Fitting an antibody Fv to the strands of MM_0822

A site built largely from β-strands poses a double chemical problem. Its nonpolar side chains offer surface to bury, while any exposed backbone groups need new hydrogen-bond partners once water is displaced. The site considered here, on the UPF0235 protein MM_0822 from Methanosarcina mazei, mixed leucine, isoleucine and phenylalanine with serines and a few charged residues.

The target sequence was: MRSMSFEEAIKSLDSGIIVDIEVTPGSRSLSVPSGYNEWRKRIEVKLTRNAQKGKANEQLIESLAELFGICSSDIFISSGATSSKKSLLIKGVSYQQAVLVFGKHLKG

The starting antibody Fv was: VH: QVQLQESGPGLVKPSQTLSLTCSFSGFSLSTSSDGVGWIRQPSGKGLEWLAHIYSRRPNDYNPSLKSRLTISKDTSKNQVSLKITSVTAADTAVYFCAHTEGNELPLAYWGQGTLVTVSS VL: DIQMTQSTSSLSASVGDRVTITCRASQSVYGFLNWYQQKPGKAVKLLIYYADNLQSGVPSRFSGSGSGTDYTLTISSLQQEDFATYFCQQVVGTPWTFGQGTKLEIK

Co-folded model of the target and the binder:
Amino acid sequence: MRSMSFEEAIKSLDSGIIVDIEVTPGSRSLSVPSGYNEWRKRIEVKLTRNAQKGKANEQLIESLAELFGICSSDIFISSGATSSKKSLLIKGVSYQQAVLVFGKHLKG
Amino acid sequence: QVQLQESGPGLVKPSQTLSLTCSFSGFSLSTSSDGVGWIRQPSGKGLEWLAHIYSRRPNDYNPSLKSRLTISKDTSKNQVSLKITSVTAADTAVYFCAHTEGNELPLAYWGQGTLVTVSS
Amino acid sequence: DIQMTQSTSSLSASVGDRVTITCRASQSVYGFLNWYQQKPGKAVKLLIYYADNLQSGVPSRFSGSGSGTDYTLTISSLQQEDFATYFCQQVVGTPWTFGQGTKLEIK
């Protein structure tokens, strides 16, 4: 059967996953995930902290660690401090776990 | 500004323990997500990542060398140390320390390196 | 372990040339690939991080591209100071491994 479109943002690794994310920093409220961008194939997130000096990146990592029930030290971001398009390496989370968790929150 | 400087013994005899120190400034390993890695380069050869230490995460070690490596930090002195046990001529190299900023993976700033020769 | 291969160990070019240096991974690295410059007697310098992001302070003549297993570093108009050895590095999985280097020599 056809996979859900947000699944295209998730790639499986031997010991974790890669997730493609698009960040909106400086939002009024925190929302992780907040949606899916079908054109860019990225899971959307809204962060309350600003992008400068890695503050938004720290909030993103902490939010995802809480979402998956893992240590923040198992999450790595491929983008620079101010880039809105990020790829995250998340250790200790399977592809199947990620699909379930993101699917639950994106269905709302 | 981020700066790193390696120091080491220059010459070490086979079977001994090699001890290296990285002194740094411009960031902290007590209050940040930053890390310090060690990389080596044998003469005329490529780069080999050895180990990484972080403010709040478990250390990472190159699996092929893990049994011989110990990385540690002294956050009050802004220093990182690397020990390599049971050295051989294959451990002769220039040793670099380098900084990873926040929860980023690139080695953003490097020291100038220190040559260590393992010789009888 | 993920092997990083730079098939060209030495490359000669003239000032003003467009130079391309390639790097191939033994498996996909998903854009977690960095480029470094090493000059004799100098600290190694980060040029490009995560495939195509220019590090602060690096001249705009440097650029990176690629995806999956195949990545390139491009110098659009070679300058005298670009004489150096260039290394790629994957950071998707430990051990974080480097290519063996490509030495760029100016004719």

Nothing was tested at the bench; all structures and effects on binding were a model's predictions. Residues were numbered sequentially along each chain, without an antibody numbering scheme. Each mutant was made from the best design so far, called the baseline, and compared with it.

The first mutant was heavy-chain S33->G / light-chain G31->N, in CDR-H1 and CDR-L1, where neither original residue had a steady contact with the target. The predicted effect was large and positive, and both changes entered the baseline. G33 made no lasting contact and N31 only grazed target S78, so the contacts did not explain the gain.

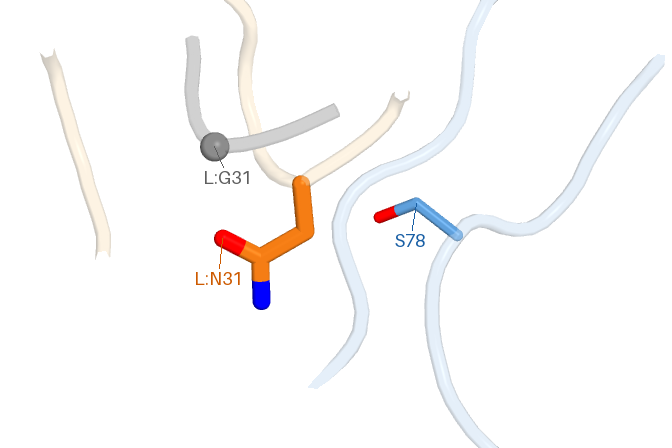
Light-chain G31->N is shown near target S78, with the old side chain gray, the new one orange and target residues blue. The close-ups each come from a single predicted structure, whose polar contacts are dashed; the text counts only contacts that most of the models share.

In heavy-chain L105->I / light-chain F32->L, the CDR-H3 leucine had rested against target F76, and the CDR-L1 phenylalanine against target I18, F76, I77, S78 and L89. The modelled interaction became much weaker. The Fv could no longer be placed reliably. Both replacements were hydrophobic, which suggested that shape also mattered at one or both positions.

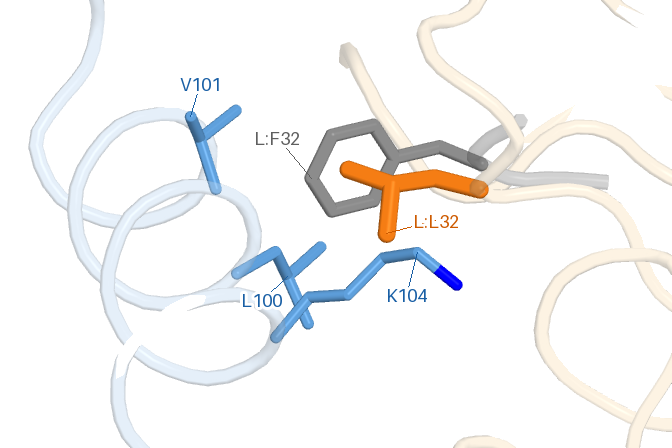
Light-chain F32->L is shown with target L100, V101 and K104, the old binder overlaid on the new pose.

Heavy-chain N103->Y / L105->A altered CDR-H3, where N103 had touched target S73 and hydrogen-bonded to its backbone, and L105 had covered target F76. The predicted effect was strongly negative, and no dependable pose emerged. A bulky ring may not have fitted in place of the amide, or alanine may have been too short to reach F76.

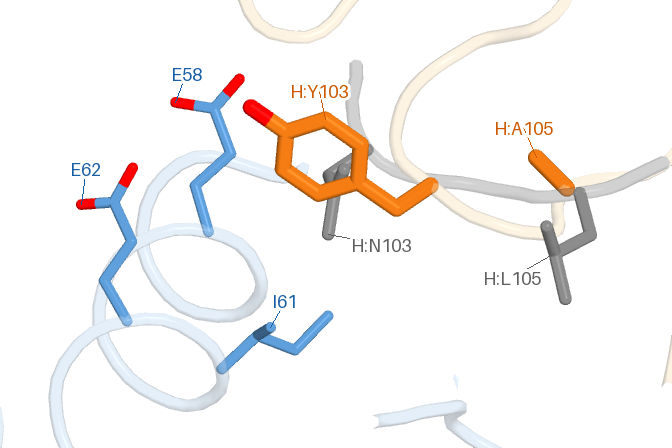
Heavy-chain N103->Y / L105->A is shown with target E58, I61 and E62, the old binder overlaid on the new pose.

The single change heavy-chain G102->S replaced a CDR-H3 glycine that had no steady target contact. The modelled interaction grew much stronger, and serine was kept. It made no steady contact either, but heavy-chain R57 gained a salt bridge to target D74, heavy-chain N103 bonded to the backbone of target S72, and light-chain V92 met target L13. Light-chain F32 lost target I77. Being less flexible than glycine, serine probably helped the loop hold a suitable shape.

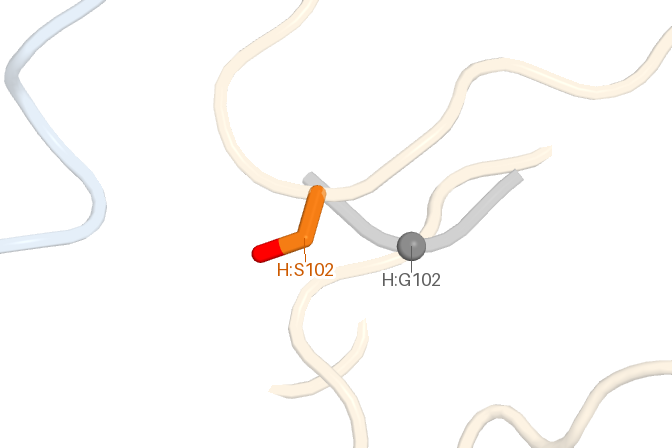
Heavy-chain G102->S is shown, with no target residue near enough to draw.

Next came heavy-chain N103->M / light-chain F32->Y. By now N103 lay against target I61 and bonded to the target backbone at S72 and I75, while F32 covered target I18, S78, S87 and L89. A large negative effect was predicted, and the pose became uncertain. Methionine could not reproduce the amide's hydrogen bonds, and tyrosine may have brought a hydroxyl into nonpolar surroundings; either could have been responsible.

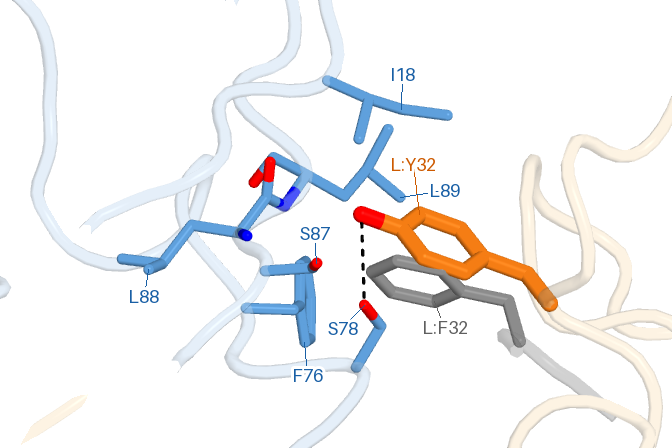
Light-chain F32->Y is shown with target I18, F76, S78, S87, L88 and L89.

Heavy-chain E101->N / P106->S changed two CDR-H3 residues without steady target partners. The modelled interaction weakened greatly. The Fv shifted, with N101 bonding to target K53 and heavy-chain R56 pairing with target E58, while heavy-chain R57 left target S73 and D74. Losing the charge or the rigid proline may have reshaped the loop, and the new contacts apparently did not compensate.

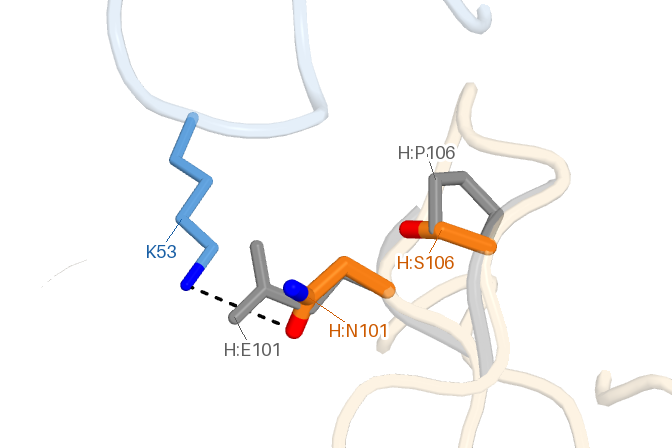
Heavy-chain E101->N / P106->S is shown with target K53, the old binder overlaid on the new pose.

Heavy-chain R57->N / light-chain F32->N put small amides on both chains. The CDR-H2 arginine had touched target S73 and paired with D74, though close to the like charge of target K91; the ring had covered the patch around target I18 and L89. The predicted effect was strongly negative. The model found no convincing pose, plausibly because asparagine supplied neither a charge nor a broad nonpolar face.

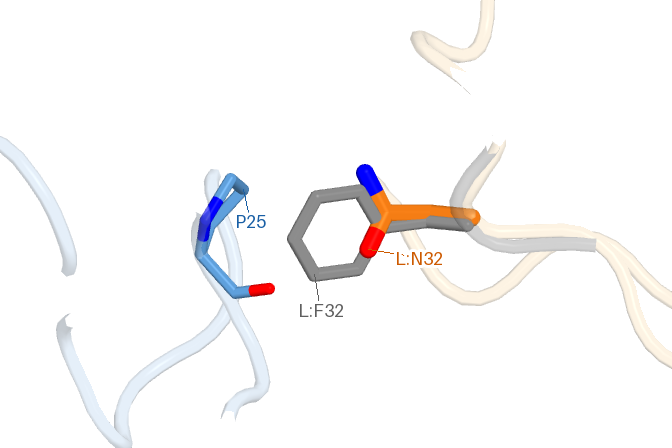
Light-chain F32->N is shown with target P25, the old binder overlaid on the new pose.

In heavy-chain E104->R / heavy-chain L107->F / light-chain G93->S, only the CDR-H3 glutamate had reached the target, brushing F76 and I77. The modelled interaction became slightly stronger, and all three changes were carried forward. R104 hydrogen-bonded to the backbone of target I77, and heavy-chain Y54 settled against target F76, while F107 and S93 made no steady contact. Arginine can donate to a backbone carbonyl as glutamate cannot, a possible reason that this mutant did not isolate.

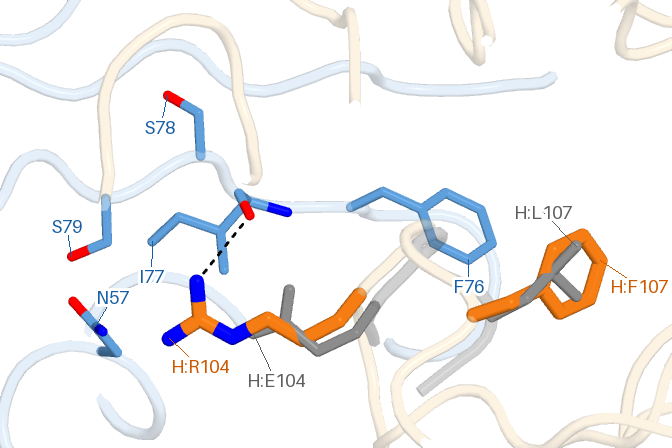
Heavy-chain E104->R / L107->F is shown with target N57, F76, I77, S78 and S79.

Light-chain Y49->T / V92->F replaced a framework tyrosine that skimmed target S79 and a CDR-L3 valine that lay on target L13. The predicted effect was large and negative. T49 bonded to S79 and F92 reached both L13 and target I18, but heavy-chain D60 lost its salt bridge to target K91. That loss may have contributed, although the added contacts left the size of the decline poorly explained.

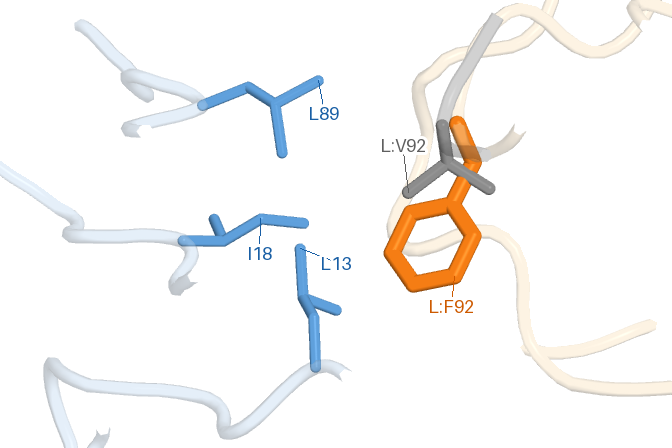
Light-chain V92->F is shown with target L13, I18 and L89.

Heavy-chain T100->L / E101->N involved CDR-H3 residues that made no lasting target contact. The modelled interaction was far weaker, with no trustworthy pose. Direct contacts offered no explanation. Both mutants containing N101 had fared poorly, hinting that E101 supported the loop, but each carried another change.

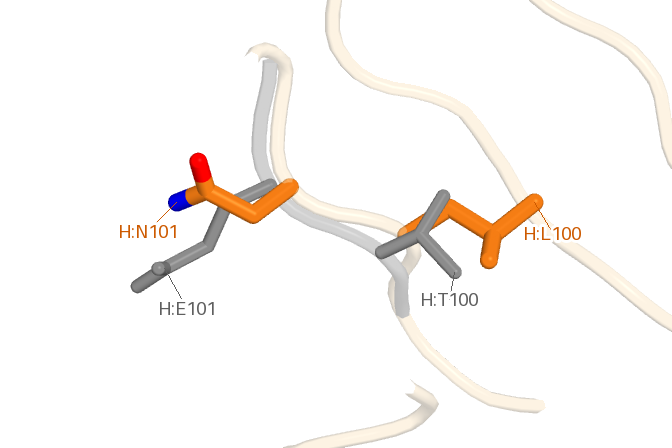
Heavy-chain T100->L / E101->N is shown with the old binder overlaid on the new pose and no target residue near enough to draw.

Heavy-chain P58->S / R104->E removed a CDR-H2 proline with no steady contact and the arginine bonded to target I77. Here the predicted effect was negative. Glutamate again only brushed target F76 and I77, heavy-chain Y54 left F76, and a backbone-to-backbone hydrogen bond between heavy-chain N103 and I77 disappeared. This fitted a preference for a donor at position 104, though the proline could also have mattered.

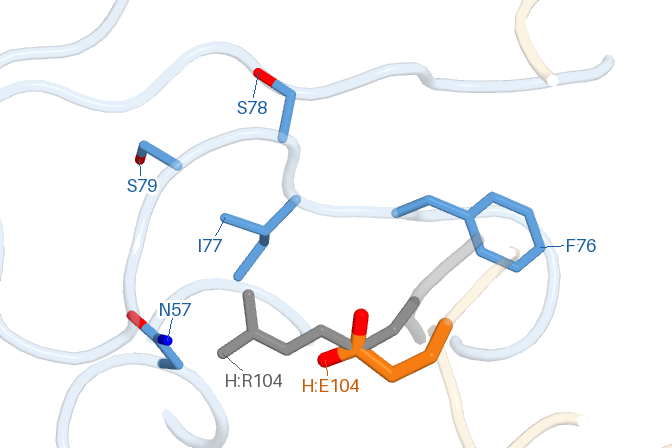
Heavy-chain R104->E is shown with target N57, F76, I77, S78 and S79.

In heavy-chain R56->K / P106->S / A108->D, the CDR-H2 arginine had grazed target S73, and the two CDR-H3 residues had no steady partners. The modelled interaction got weaker. None of the new residues held a contact. Light-chain F32 touched more of the target, but heavy-chain Y54 lost target F76, heavy-chain N103 its backbone bond to target I77, and light-chain V92 target L13, suggesting an indirect effect on how the loops sat.

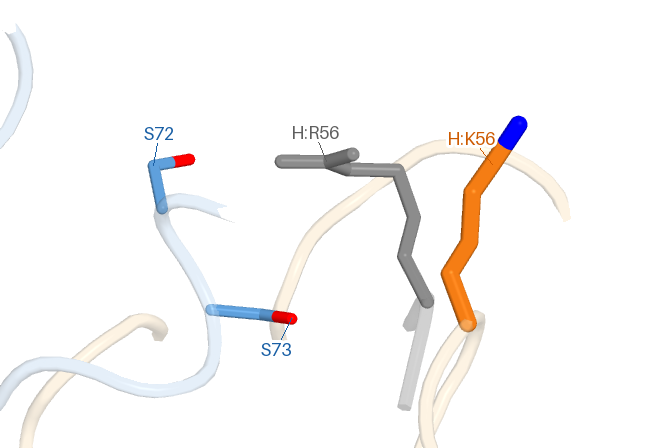
Heavy-chain R56->K is shown with target S72 and S73.

Heavy-chain R104->L / light-chain F32->V exchanged the arginine bonded to target I77 and the ring lying on target I18, S87 and L89. The predicted effect was strongly negative, and the placement of the Fv was unresolved. Leucine's side chain could donate no hydrogen bond and valine offered less surface, so both were plausible causes.

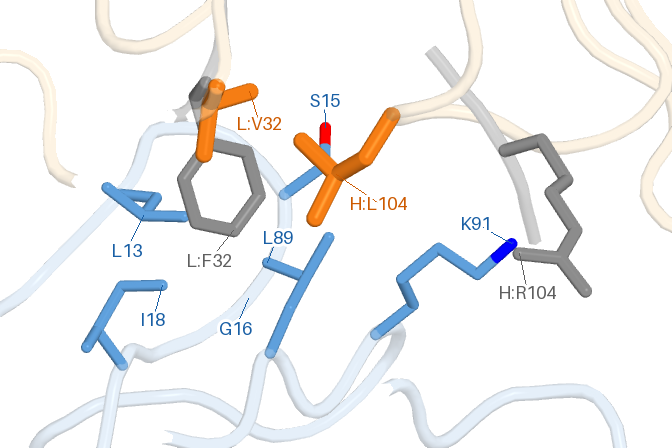
Heavy-chain R104->L / light-chain F32->V is shown with target L13, I18, L89 and K91, the old binder overlaid on the new pose.

Another mutant combined heavy-chain R57->D / heavy-chain N103->E / light-chain Y50->T. R57 had paired with target D74, N103 had bonded to the target backbone, and Y50 in CDR-L2 had lain on target I77 and S78, bonding to the I77 backbone. The modelled interaction weakened sharply, leaving no reliable pose. The new carboxylates may have been repelled by D74 and backbone carbonyls, and threonine probably lacked the tyrosine's reach.

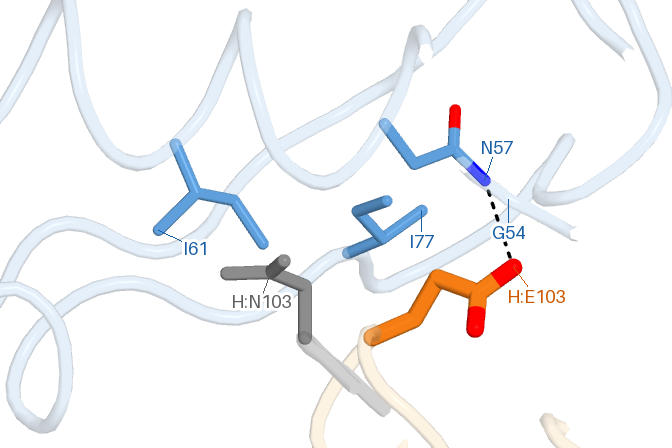
Heavy-chain N103->E is shown with target G54, N57, I61 and I77, the old binder overlaid on the new pose.

Heavy-chain R57->K / light-chain Y30->L changed the partner of target D74 and a CDR-L1 tyrosine spread over target K11, L13 and I18. The model predicted a large negative effect and could not settle on a pose. The positive charge was retained, so arginine's particular geometry, the aromatic ring, or both seemed important.

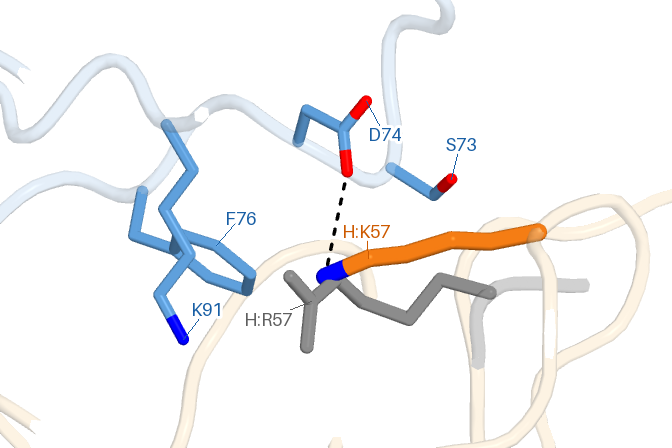
Heavy-chain R57->K is shown with target S73, D74, F76 and K91.

Heavy-chain N103->V was made alone. The asparagine had touched target I61, bonded to the target backbone at S72 and I75, and joined its own backbone to that of target I77. The modelled interaction became much weaker, and no clear pose remained. This time the loss belonged to one position, most likely because the branched, nonpolar valine could not replace the amide's hydrogen bonds.

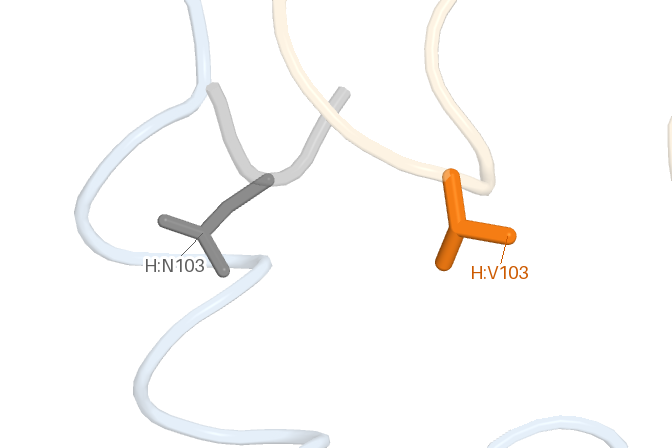
Heavy-chain N103->V is shown with the old binder overlaid on the new pose and no target residue near enough to draw.

In heavy-chain D60->E / R104->Q, the CDR-H2 aspartate had formed a salt bridge with target K91, and the arginine had bonded to the backbone of target I77. The predicted effect was positive, and both changes joined the baseline. E60 and Q104 preserved those same interactions, so the contacts alone did not explain the gain. Glutamate may have reached K91 more comfortably, or glutamine may have supplied a donor without the cost of burying a charge.

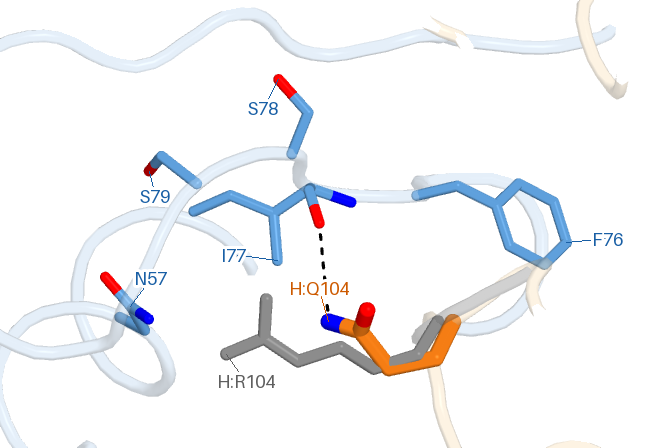
Heavy-chain R104->Q is shown with target N57, F76, I77, S78 and S79.

This mutant was the best design overall, with a confidently predicted interface and a modelled interaction far stronger than at the start. It carried heavy-chain S33->G / D60->E / G102->S / E104->Q / L107->F and light-chain G31->N / G93->S.

Its sequence was: VH: QVQLQESGPGLVKPSQTLSLTCSFSGFSLSTSGDGVGWIRQPSGKGLEWLAHIYSRRPNEYNPSLKSRLTISKDTSKNQVSLKITSVTAADTAVYFCAHTESNQLPFAYWGQGTLVTVSS VL: DIQMTQSTSSLSASVGDRVTITCRASQSVYNFLNWYQQKPGKAVKLLIYYADNLQSGVPSRFSGSGSGTDYTLTISSLQQEDFATYFCQQVVSTPWTFGQGTKLEIK

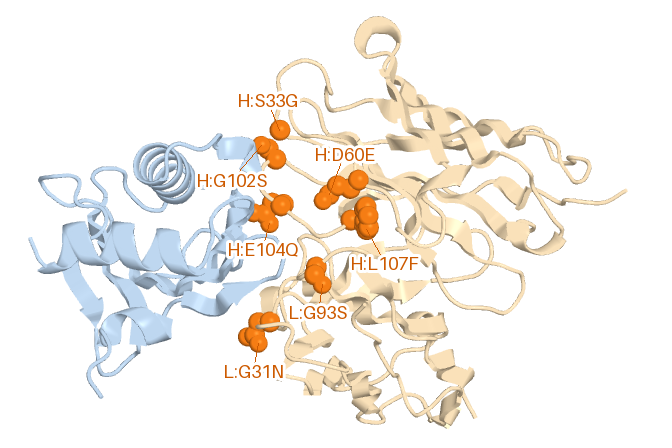
The final complex is shown with the target pale blue, the binder pale orange and side chains that differ from the start as orange spheres.

Taken together, the predictions favored broad side chains over the target's nonpolar surface. Light-chain Y30 covered target K11 and I18, light-chain F32 the patch around target I18 and L89, and light-chain Y50 target I77 and S78. The smaller light-chain V92 met target L13, and heavy-chain Y54 and L105 shared target F76. Every mutant that replaced F32 fared much worse, although none changed it alone.

For the target's polar groups, they favored asparagine at heavy-chain 103 against the backbone of S72, I75 and I77, and a donor such as glutamine at heavy-chain 104. Heavy-chain R57 and E60 provided opposite charges for target D74 and K91. Serine at heavy-chain 102 was the only benefit traced to a single change, and it apparently acted through loop shape. The predictions argued most directly against a nonpolar replacement for N103 and, through combined changes, against shrinking the light-chain rings, replacing R57, placing acids beside the target backbone, or disturbing heavy-chain E101 and P106 merely because they lacked target contacts.